How do you get a small helical protein to hold a surface that is partly greasy and partly polar? This site, on a thioesterase family protein from a Bacteroidales bacterium, offered leucines and a phenylalanine on a helix, aliphatic side chains on strands, and lysines and asparagines in loops. A binder had to cover the hydrocarbon without stranding polar groups away from water.

Here is the target: MKPSLTIDLHLEKKIKSEAKHSAMSYGSGLVDVFSTPAMVAHMEQTCNELLLEHMEETETSVGIEICVKHVKATPIGDYITCKAKITEIVKNKITFSVESYDSKGKIGEGIHKRAIINKELFLQGLKN

And here is the starting minibinder, 79 residues long: GSLAEKYSEEELREKGENFFKLFEQMDGDTDFFARHGNPNAQRLAELVKANPERFRAMLEGDLEADPEIAEAFEAFFGQ

A model of the two together, with the target as the first chain:
């Protein structure tokens, strides 16, 4: 972990919702809207990208908790912005607040936790 | 088959040592092993958490010294 890893670091990541993000593509629904799994993936990607400049090359992060609400439907074709902020650092455990927005306002929010770990130990410790 | 048919003793000790190092880095969080491994990884991690010194001694000595740990070890690494 680099010394630049501090509380209140933040990142925004904007994507265009596409067919691959739809509830139909994930099998989680019958309507063509931005799915909850896609929102979660975008939130995790945003948190991981925030950490990239603050980790050593021998390190990686893994998700250990995601607890979010998806409160509004978004039509495919609209833009999604995730706002991630580091709210707590305890040892190698990083807590983020995450919020997602479409063109009309907030569509989801919650908490994500990641662990920064040694990349080689992770692969070797869980490899069969 | 048996793990001994698949791996040398040195390879099995290395697999166990890497598992233990990761267990320590995760502060003994056995749910981590379920999420990123499988139920067999969680079971092995639970046994390691109950007696870490016994697991380490097994790795340095007789890999079959504790039958319950040996069974969990084979269940996870023998998949």
């Amino acid at each position: 972990m680099k010394p630049s890893l501090t509380i209140d670091l933040h990142l925004e990541k904007k994507i265009k919702s596409e067919a691959k993000h739809s509830a139909m593509s994930y099998g989680s629904g019958l309507v063509d809207v931005f799915s909850t799994p896609a929102m979660v993936a975008h939130m995790e990607q945003t948190c991981n990208e925030l950490l990239l400049e603050h980790m050593e090359e021998t390190e990686t992060s893994v998700g250990i908790e995601i607890c979010v609400k998806h409160v509004k439907a978004t039509p495919i074709g609209d833009y999604i912005t995730c706002k991630a902020k580091i709210t707590e650092i305890v040892k190698n455990k990083i807590t983020f607040s995450v919020e997602s927005y479409d063109s009309k306002g907030k569509i989801g929010e919650g908490i994500h936790k990641r662990a920064i770990i040694n990349k080689e130990l992770f692969l070797q410790g869980l490899k069969n | 088959g048996s793990l001994a048919e698949k791996y040398s003793e040195e390879e099995l000790r290395e697999k166990g040592e890497n598992f233990f190092k990761l267990f320590e880095q995760m502060d003994g969080d056995t749910d981590f092993f379920a999420r990123h491994g499988n139920p067999n990884a969680q079971r092995l991690a639970e046994l390691v958490k109950a007696n870490p010194e016994r697991f380490r001694a097994m790795l340095e000595g007789d890999l079959e010294a504790d039958p319950e740990i040996a069974e969990a070890f084979e269940a996870f690494f023998g998949q």

Every structure I describe, and every gain, loss or tie, was computed rather than measured.

At the outset, the binder's first helix laid L22 against target F122, G125 and L126, and M26 against target A115. Its second helix added F32, F33 and H36, and its fifth added F76. In each round, a script made one or more substitutions in the best design so far, which I'll call the baseline.

## Round 1: D27W/R35E

Consider D27W/R35E. Binder D27, in a loop, formed salt bridges with target K91 and K93, while R35, in the binder's second helix, grazed target I64. Relative to the baseline, predicted affinity was lowered, and no reliable pose emerged. Taking a carboxylate away from the lysines was a plausible cost, but I can't separate it from the charge reversal at position 35.

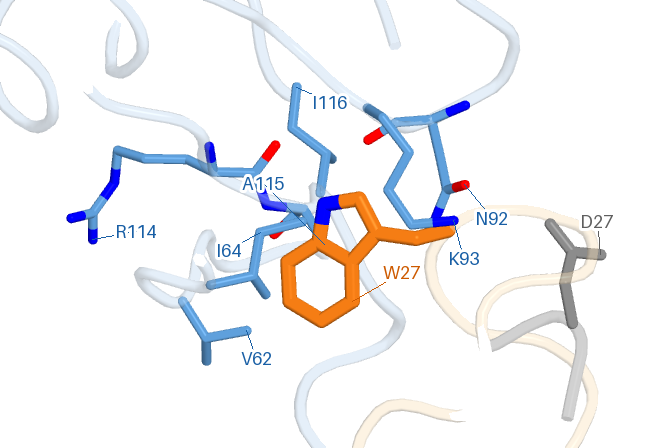
D27W laid onto the earlier pose, with the old side chain gray, the new one orange, and target residues including N92 and K93 blue. Throughout, dashed lines are the polar contacts of just the one model drawn; a bond that most other predictions lack is treated as absent in the text.

## Round 2: F20L

F20L shrank a residue in the binder's first helix that had no lasting contact with the target. The prediction flagged affinity as down. The variant could not be placed with confidence, and interface contacts don't explain why; perhaps the ring supported the binder's own fold.

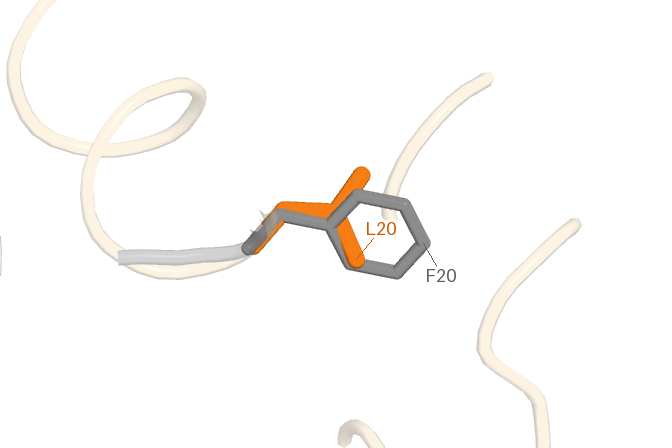
F20L laid onto the earlier pose, with no target residue near enough to draw.

## Round 3: Q25V

Binder Q25, in the first helix, rested against target I117 and hydrogen-bonded to the backbone of target N118. Under Q25V, computed affinity moved downward, leaving the pose uncertain. A valine side chain cannot make that hydrogen bond, which may have mattered in this particular background.

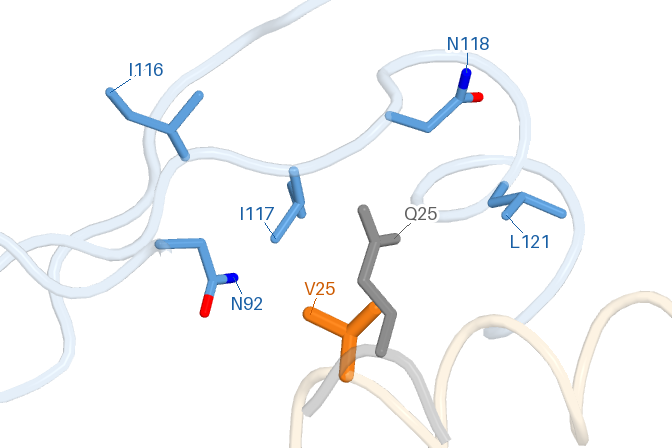
Q25V on the earlier pose, near target I117, N118 and L121.

## Round 4: L47V

L47V trimmed a residue in the binder's third helix that made no consistent target contact. Next to the baseline, this variant was predicted to bind better, and it was carried forward.

The valine stayed out of the interface too, but things shifted elsewhere. Binder Y7 and R35 gained hydrogen bonds to the backbones of target N128 and I64, respectively, and binder L22 reached target L121. Binder N18 lost its hydrogen bond to target Q124. I'd infer an indirect effect, with the smaller side chain letting the helices settle differently.

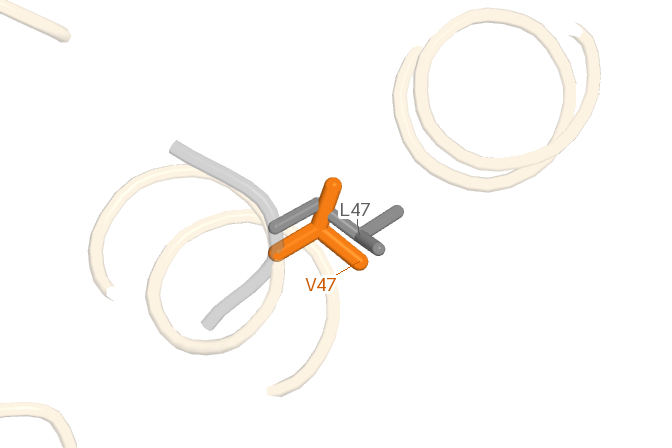
L47V, with no target residue close enough to show.

## Round 5: Q25V

Q25V came up again, now on top of L47V. Here the glutamine lay against target I117 and L121, bonded to the backbone of target N118, and used its own backbone to bond to target N92. The expectation from modelling was much stronger binding than the baseline, and the substitution was kept.

The valine retained the contacts with target N92 and L121 but gave up the others, while binder M26 and F32 took over the packing against target I117. Possibly the shorter side chain let those hydrophobic neighbors close in. Notice that the same substitution had opposite outcomes in backgrounds just one residue apart.

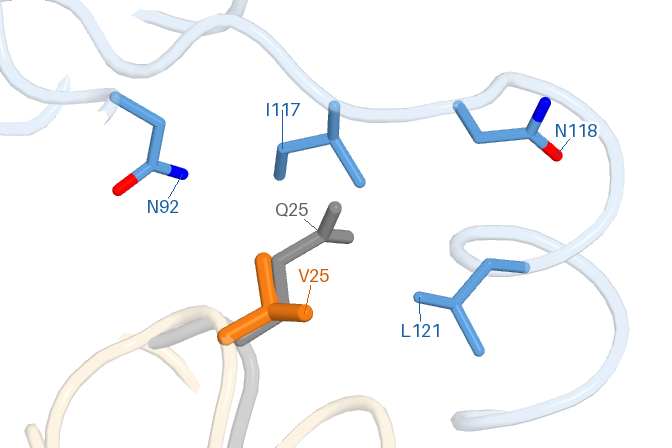
Q25V beside target N92, I117, N118 and L121.

## Round 6: R35I/F76T

Now take R35I/F76T. Binder R35 skimmed target G63, I64 and E65; binder F76 leaned on target L126 and N128, with a hydrogen bond from its backbone to the latter. Predicted affinity was sharply lowered relative to the baseline.

The isoleucine packed against target I64, but the threonine scarcely reached target N128. Binder L22 also lost target F122, among other losses, although binder D27 and D29 gained packing against the target's lysines. Removing the aromatic ring may have loosened the hydrophobic patch, but neither substitution was tried alone.

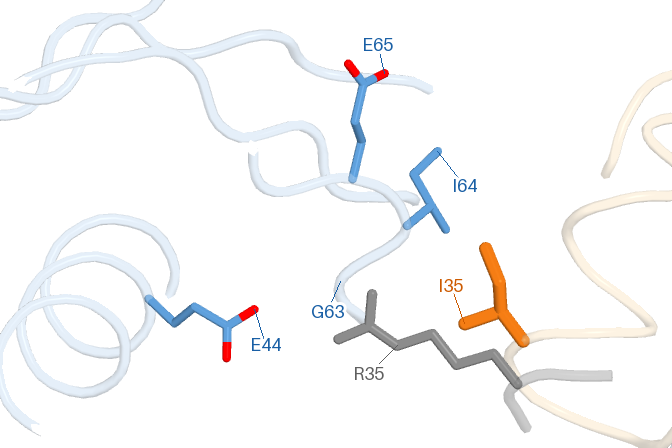
R35I beside target E44, G63, I64 and E65.

## Round 7: L22E

L22E put a charge where the binder's leucine nestled among target L121, F122, G125 and L126. The computed verdict on affinity was down. The binder adopted a different pose, with the glutamate bonding to the backbone of target N118 and touching target L121. Burying a carboxylate among nonpolar groups is expensive, which probably drove the rearrangement.

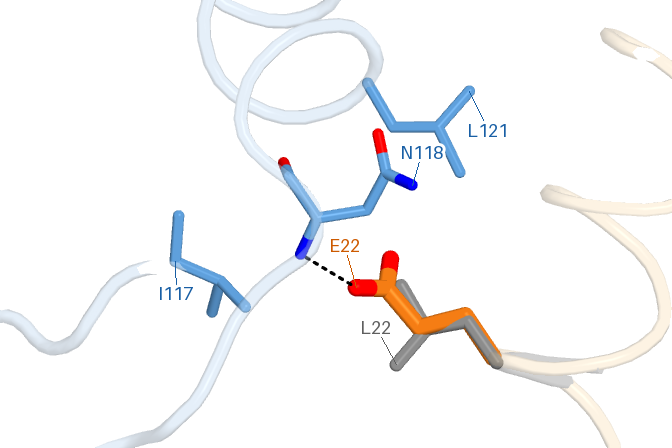
L22E with the old binder laid onto the new pose, near target I117, N118 and L121.

## Round 8: F19Q

Binder F19, in the first helix, only brushed target G125. Under F19Q, predicted affinity moved far downward, and no dependable pose remained. So light a contact hardly explains the drop. I suspect that a polar amide disturbed the packing within the binder.

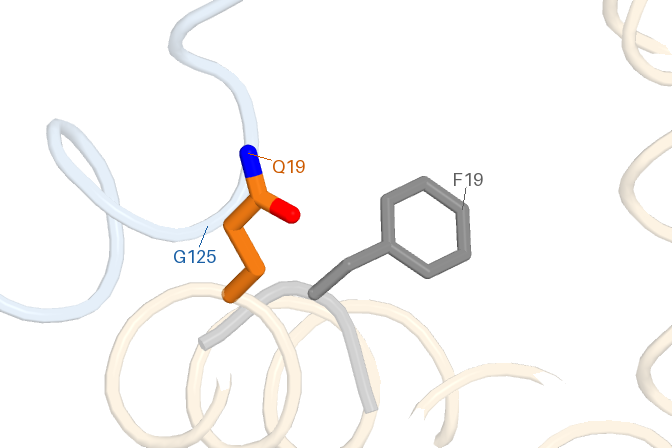
F19Q on the earlier pose, beside target G125.

## Round 9: N38T

N38T changed a binder loop residue in glancing contact with target N128. Next to the baseline, the variant was predicted to bind far worse, and its placement was unresolved. Again, the contacts say little. Asparagine accommodates turn geometries that branched threonine resists, so the loop's shape may have suffered.

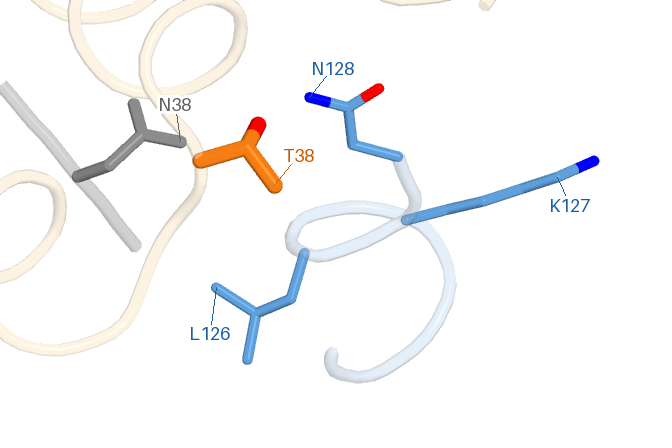
N38T near target L126, K127 and N128.

## Round 10: K21R

K21R exchanged one cation for another in the binder's first helix, where the lysine just reached target L121. The variant's expected binding was on par with the baseline, so it was not kept. The arginine packed against target L121, and binder L22 picked up target I117. Apparently, with the charge conserved, that extra contact was worth little.

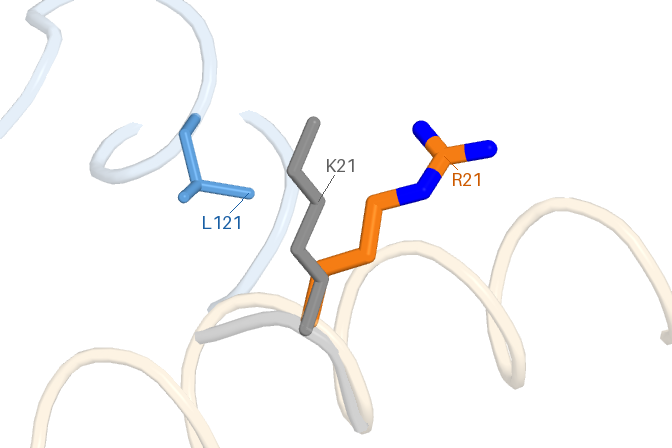
K21R beside target L121.

## Round 11: M26K/F77Y

Consider next M26K/F77Y. Binder M26 covered target A115 and I117 and bonded through its backbone to target K93; binder F77, in the fifth helix, lay against target N128. Predicted affinity was greatly lowered, with no trustworthy pose. A lysine on a nonpolar patch beside the target's own lysines seems unfavorable, though the tyrosine could have contributed too.

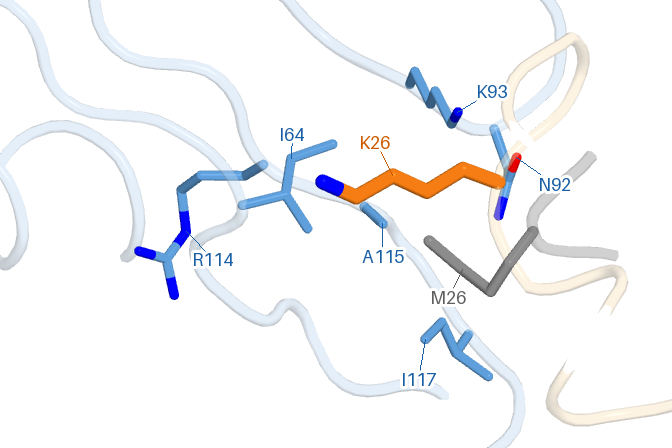
M26K on the earlier pose, near target K93, A115 and I117.

## Round 12: F76H

F76H altered the binder ring that lay against target L126 and N128. The prediction marked affinity as down. The histidine still packed against target N128, but lost target L126 and the backbone hydrogen bond. A smaller, more polar ring was probably a poorer partner for leucine.

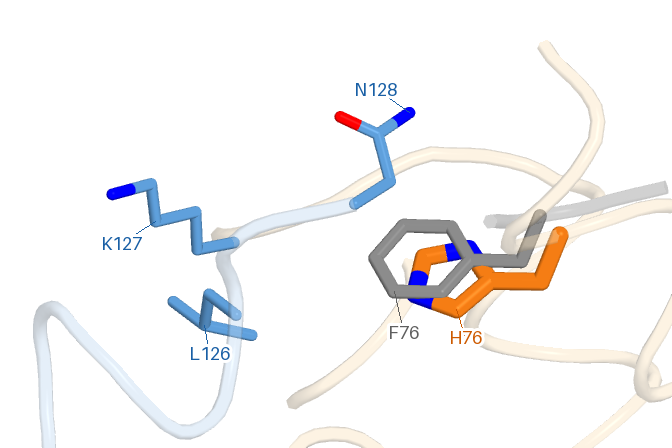
F76H beside target L126, K127 and N128.

## Round 13: M26F

M26F put an aromatic ring in place of the binder's methionine over target A115 and I117. Under this substitution, modelled affinity fell steeply, and no convincing pose was found. Being hydrophobic was evidently not enough: flexible methionine may have fitted a space that a rigid ring could not.

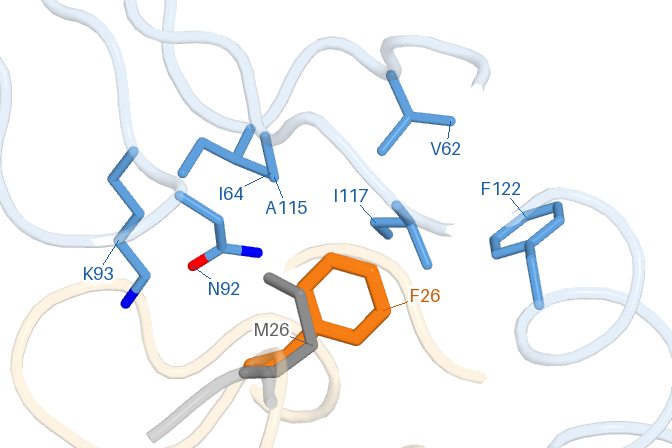
M26F on the earlier pose, among target V62, I64, A115, I117 and F122.

## Round 14: R35Q/F55Y

R35Q/F55Y replaced the binder arginine that skimmed target G63, I64 and E65, along with a phenylalanine in the binder's fourth helix that had no regular target contact. Next to the baseline, the variant was predicted to bind better, and both substitutions were kept.

The glutamine packed against target I64 and hydrogen-bonded to its backbone. The tyrosine remained outside the interface, and binder M26 lost its backbone bond to target K93. A neutral amide suits exposed strand backbone, which could explain the gain, but the tyrosine might also have helped from within the binder.

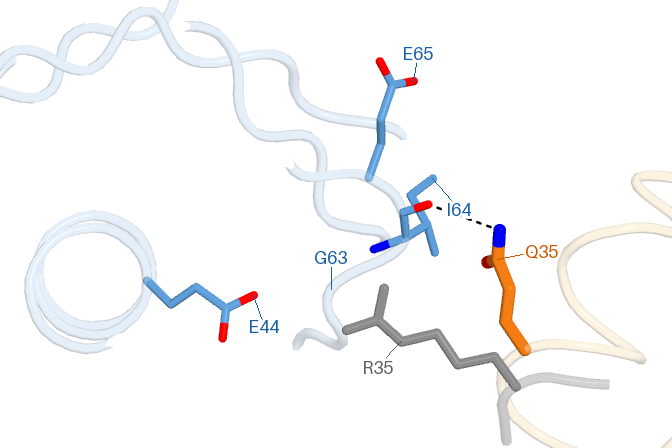
R35Q beside target E44, G63, I64 and E65.

## Round 15: F77L

F77L replaced the binder ring resting on target N128 with a smaller aliphatic group. The variant was expected to show weaker binding than the baseline. The leucine hardly met target N128, and binder Y7 and Q79 both lost their hydrogen bonds to that residue. The ring may have held the end of the target chain in place for them.

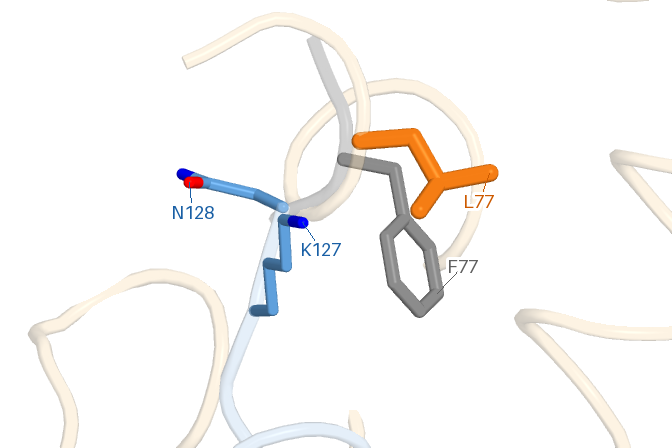
F77L near target K127 and N128.

## Round 16: F77G

Then take F77G, which removed that same side chain from its place against target N128 altogether. Relative to the baseline, predicted affinity was lowered. Glycine made only a faint contact, and the same hydrogen bonds disappeared. Since helix-friendly leucine had also fallen short, the missing ring seems a likelier cause than glycine's flexibility alone.

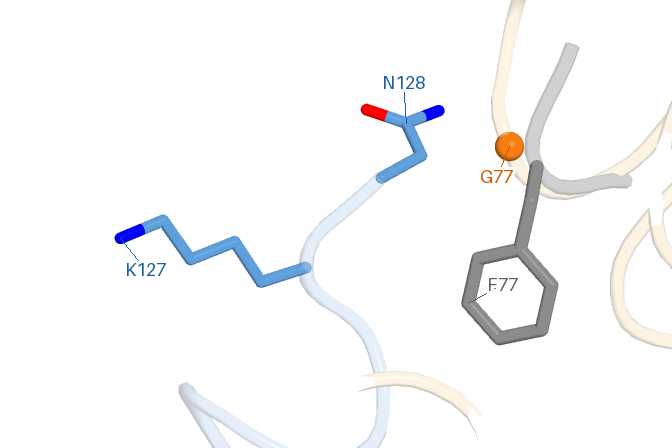
F77G near target K127 and N128.

## Round 17: H36Y

H36Y enlarged a ring in the binder's second helix that touched target V62 and F122 and hydrogen-bonded to the backbone of target G63. The computed call on affinity was up, and this became the baseline.

The tyrosine preserved those contacts and added packing against target G63. Binder Q35 left target I64 to bond with the backbone of target G63, and binder K21 settled against target L121. The larger ring probably filled the space between the target's strand and helix more fully, while still offering a polar group.

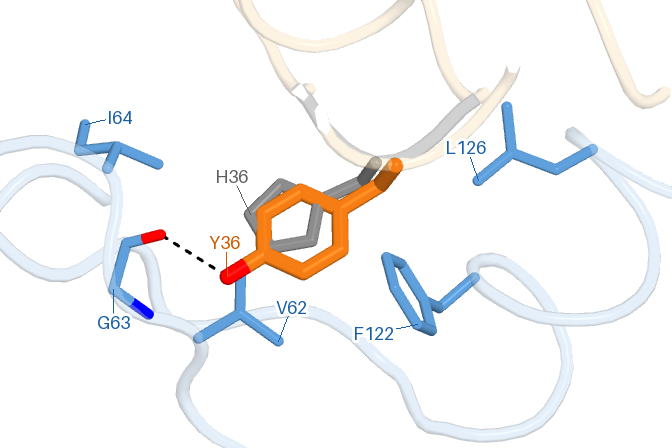
H36Y among target V62, G63, I64, F122 and L126.

## Round 18: L22W

Binder L22 still sat among target L121, F122, G125 and L126. Under L22W, predicted affinity dropped a long way, and the complex could not be modelled confidently. The indole was presumably too bulky. Together with the glutamate result, this suggested a position sensitive to both size and polarity.

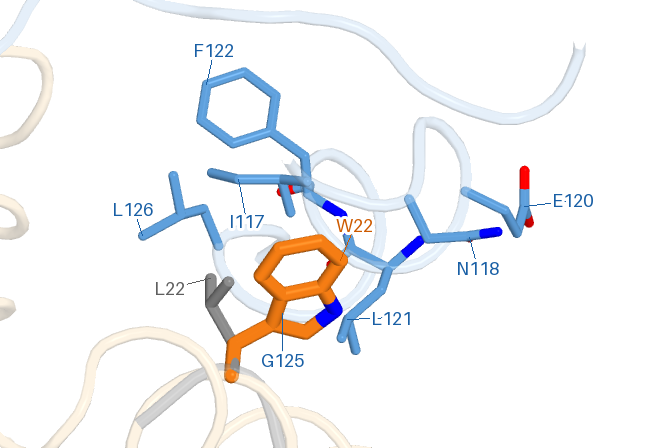
L22W on the earlier pose, near target L121, F122, G125 and L126.

## Round 19: F20L/P39E

F20L/P39E changed residues in the binder's first and third helices, neither in sustained contact with the target. Next to the baseline, the variant was predicted to bind far worse, without a credible pose. Contacts offer no explanation, though the fold may have suffered. F20L had hurt alone, but in another background, so I can't divide the blame.

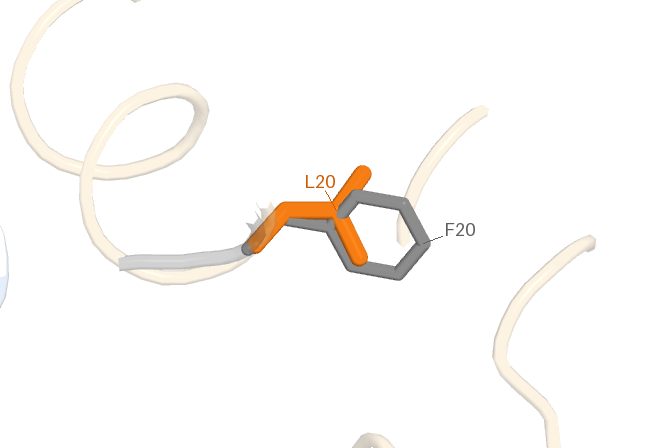
F20L on the earlier pose, with no target residue within drawing range.

## What the target wanted

The best design overall came from round 17. It carried Q25V/R35Q/H36Y/L47V/F55Y, had a confidently modelled interface, and was predicted to bind far better than the start.

Here is its sequence: GSLAEKYSEEELREKGENFFKLFEVMDGDTDFFAQYGNPNAQRLAEVVKANPERYRAMLEGDLEADPEIAEAFEAFFGQ

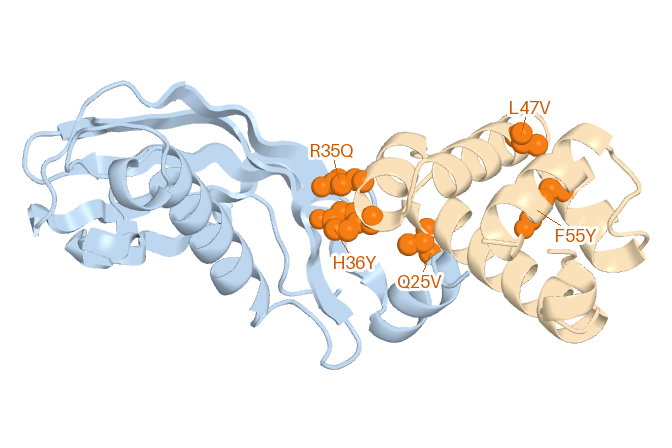
The final complex, with the target pale blue, the binder pale orange, and side chains that differ from the start as orange spheres.

So what did the predictions favor? At the center, they favored closely fitted hydrophobic side chains: the binder's leucine at 22 against target L121, F122, G125 and L126, and its flexible methionine at 26 over target A115 and I117. Binder F32 and F33, never varied, completed that patch. Valine at binder position 25 was preferred only once L47V was present.

Along the target's strand, they favored neutral groups able to bond to the backbone of target G63: tyrosine at binder position 36 and, less certainly, glutamine at 35. At the end of the target chain, they preferred phenylalanines at binder positions 76 and 77, with binder Y7 and Q79 bonding to target N128. Binder D27 and D29 supplied acidic partners for target K91 and K93, though their value was never isolated.

The predictions argued against charge or bulky rings at binder positions 22 and 26, and against smaller side chains at 76 and 77. They also favored leaving binder F19, F20 and N38 alone, since even residues with little or no target contact may hold the interface in shape.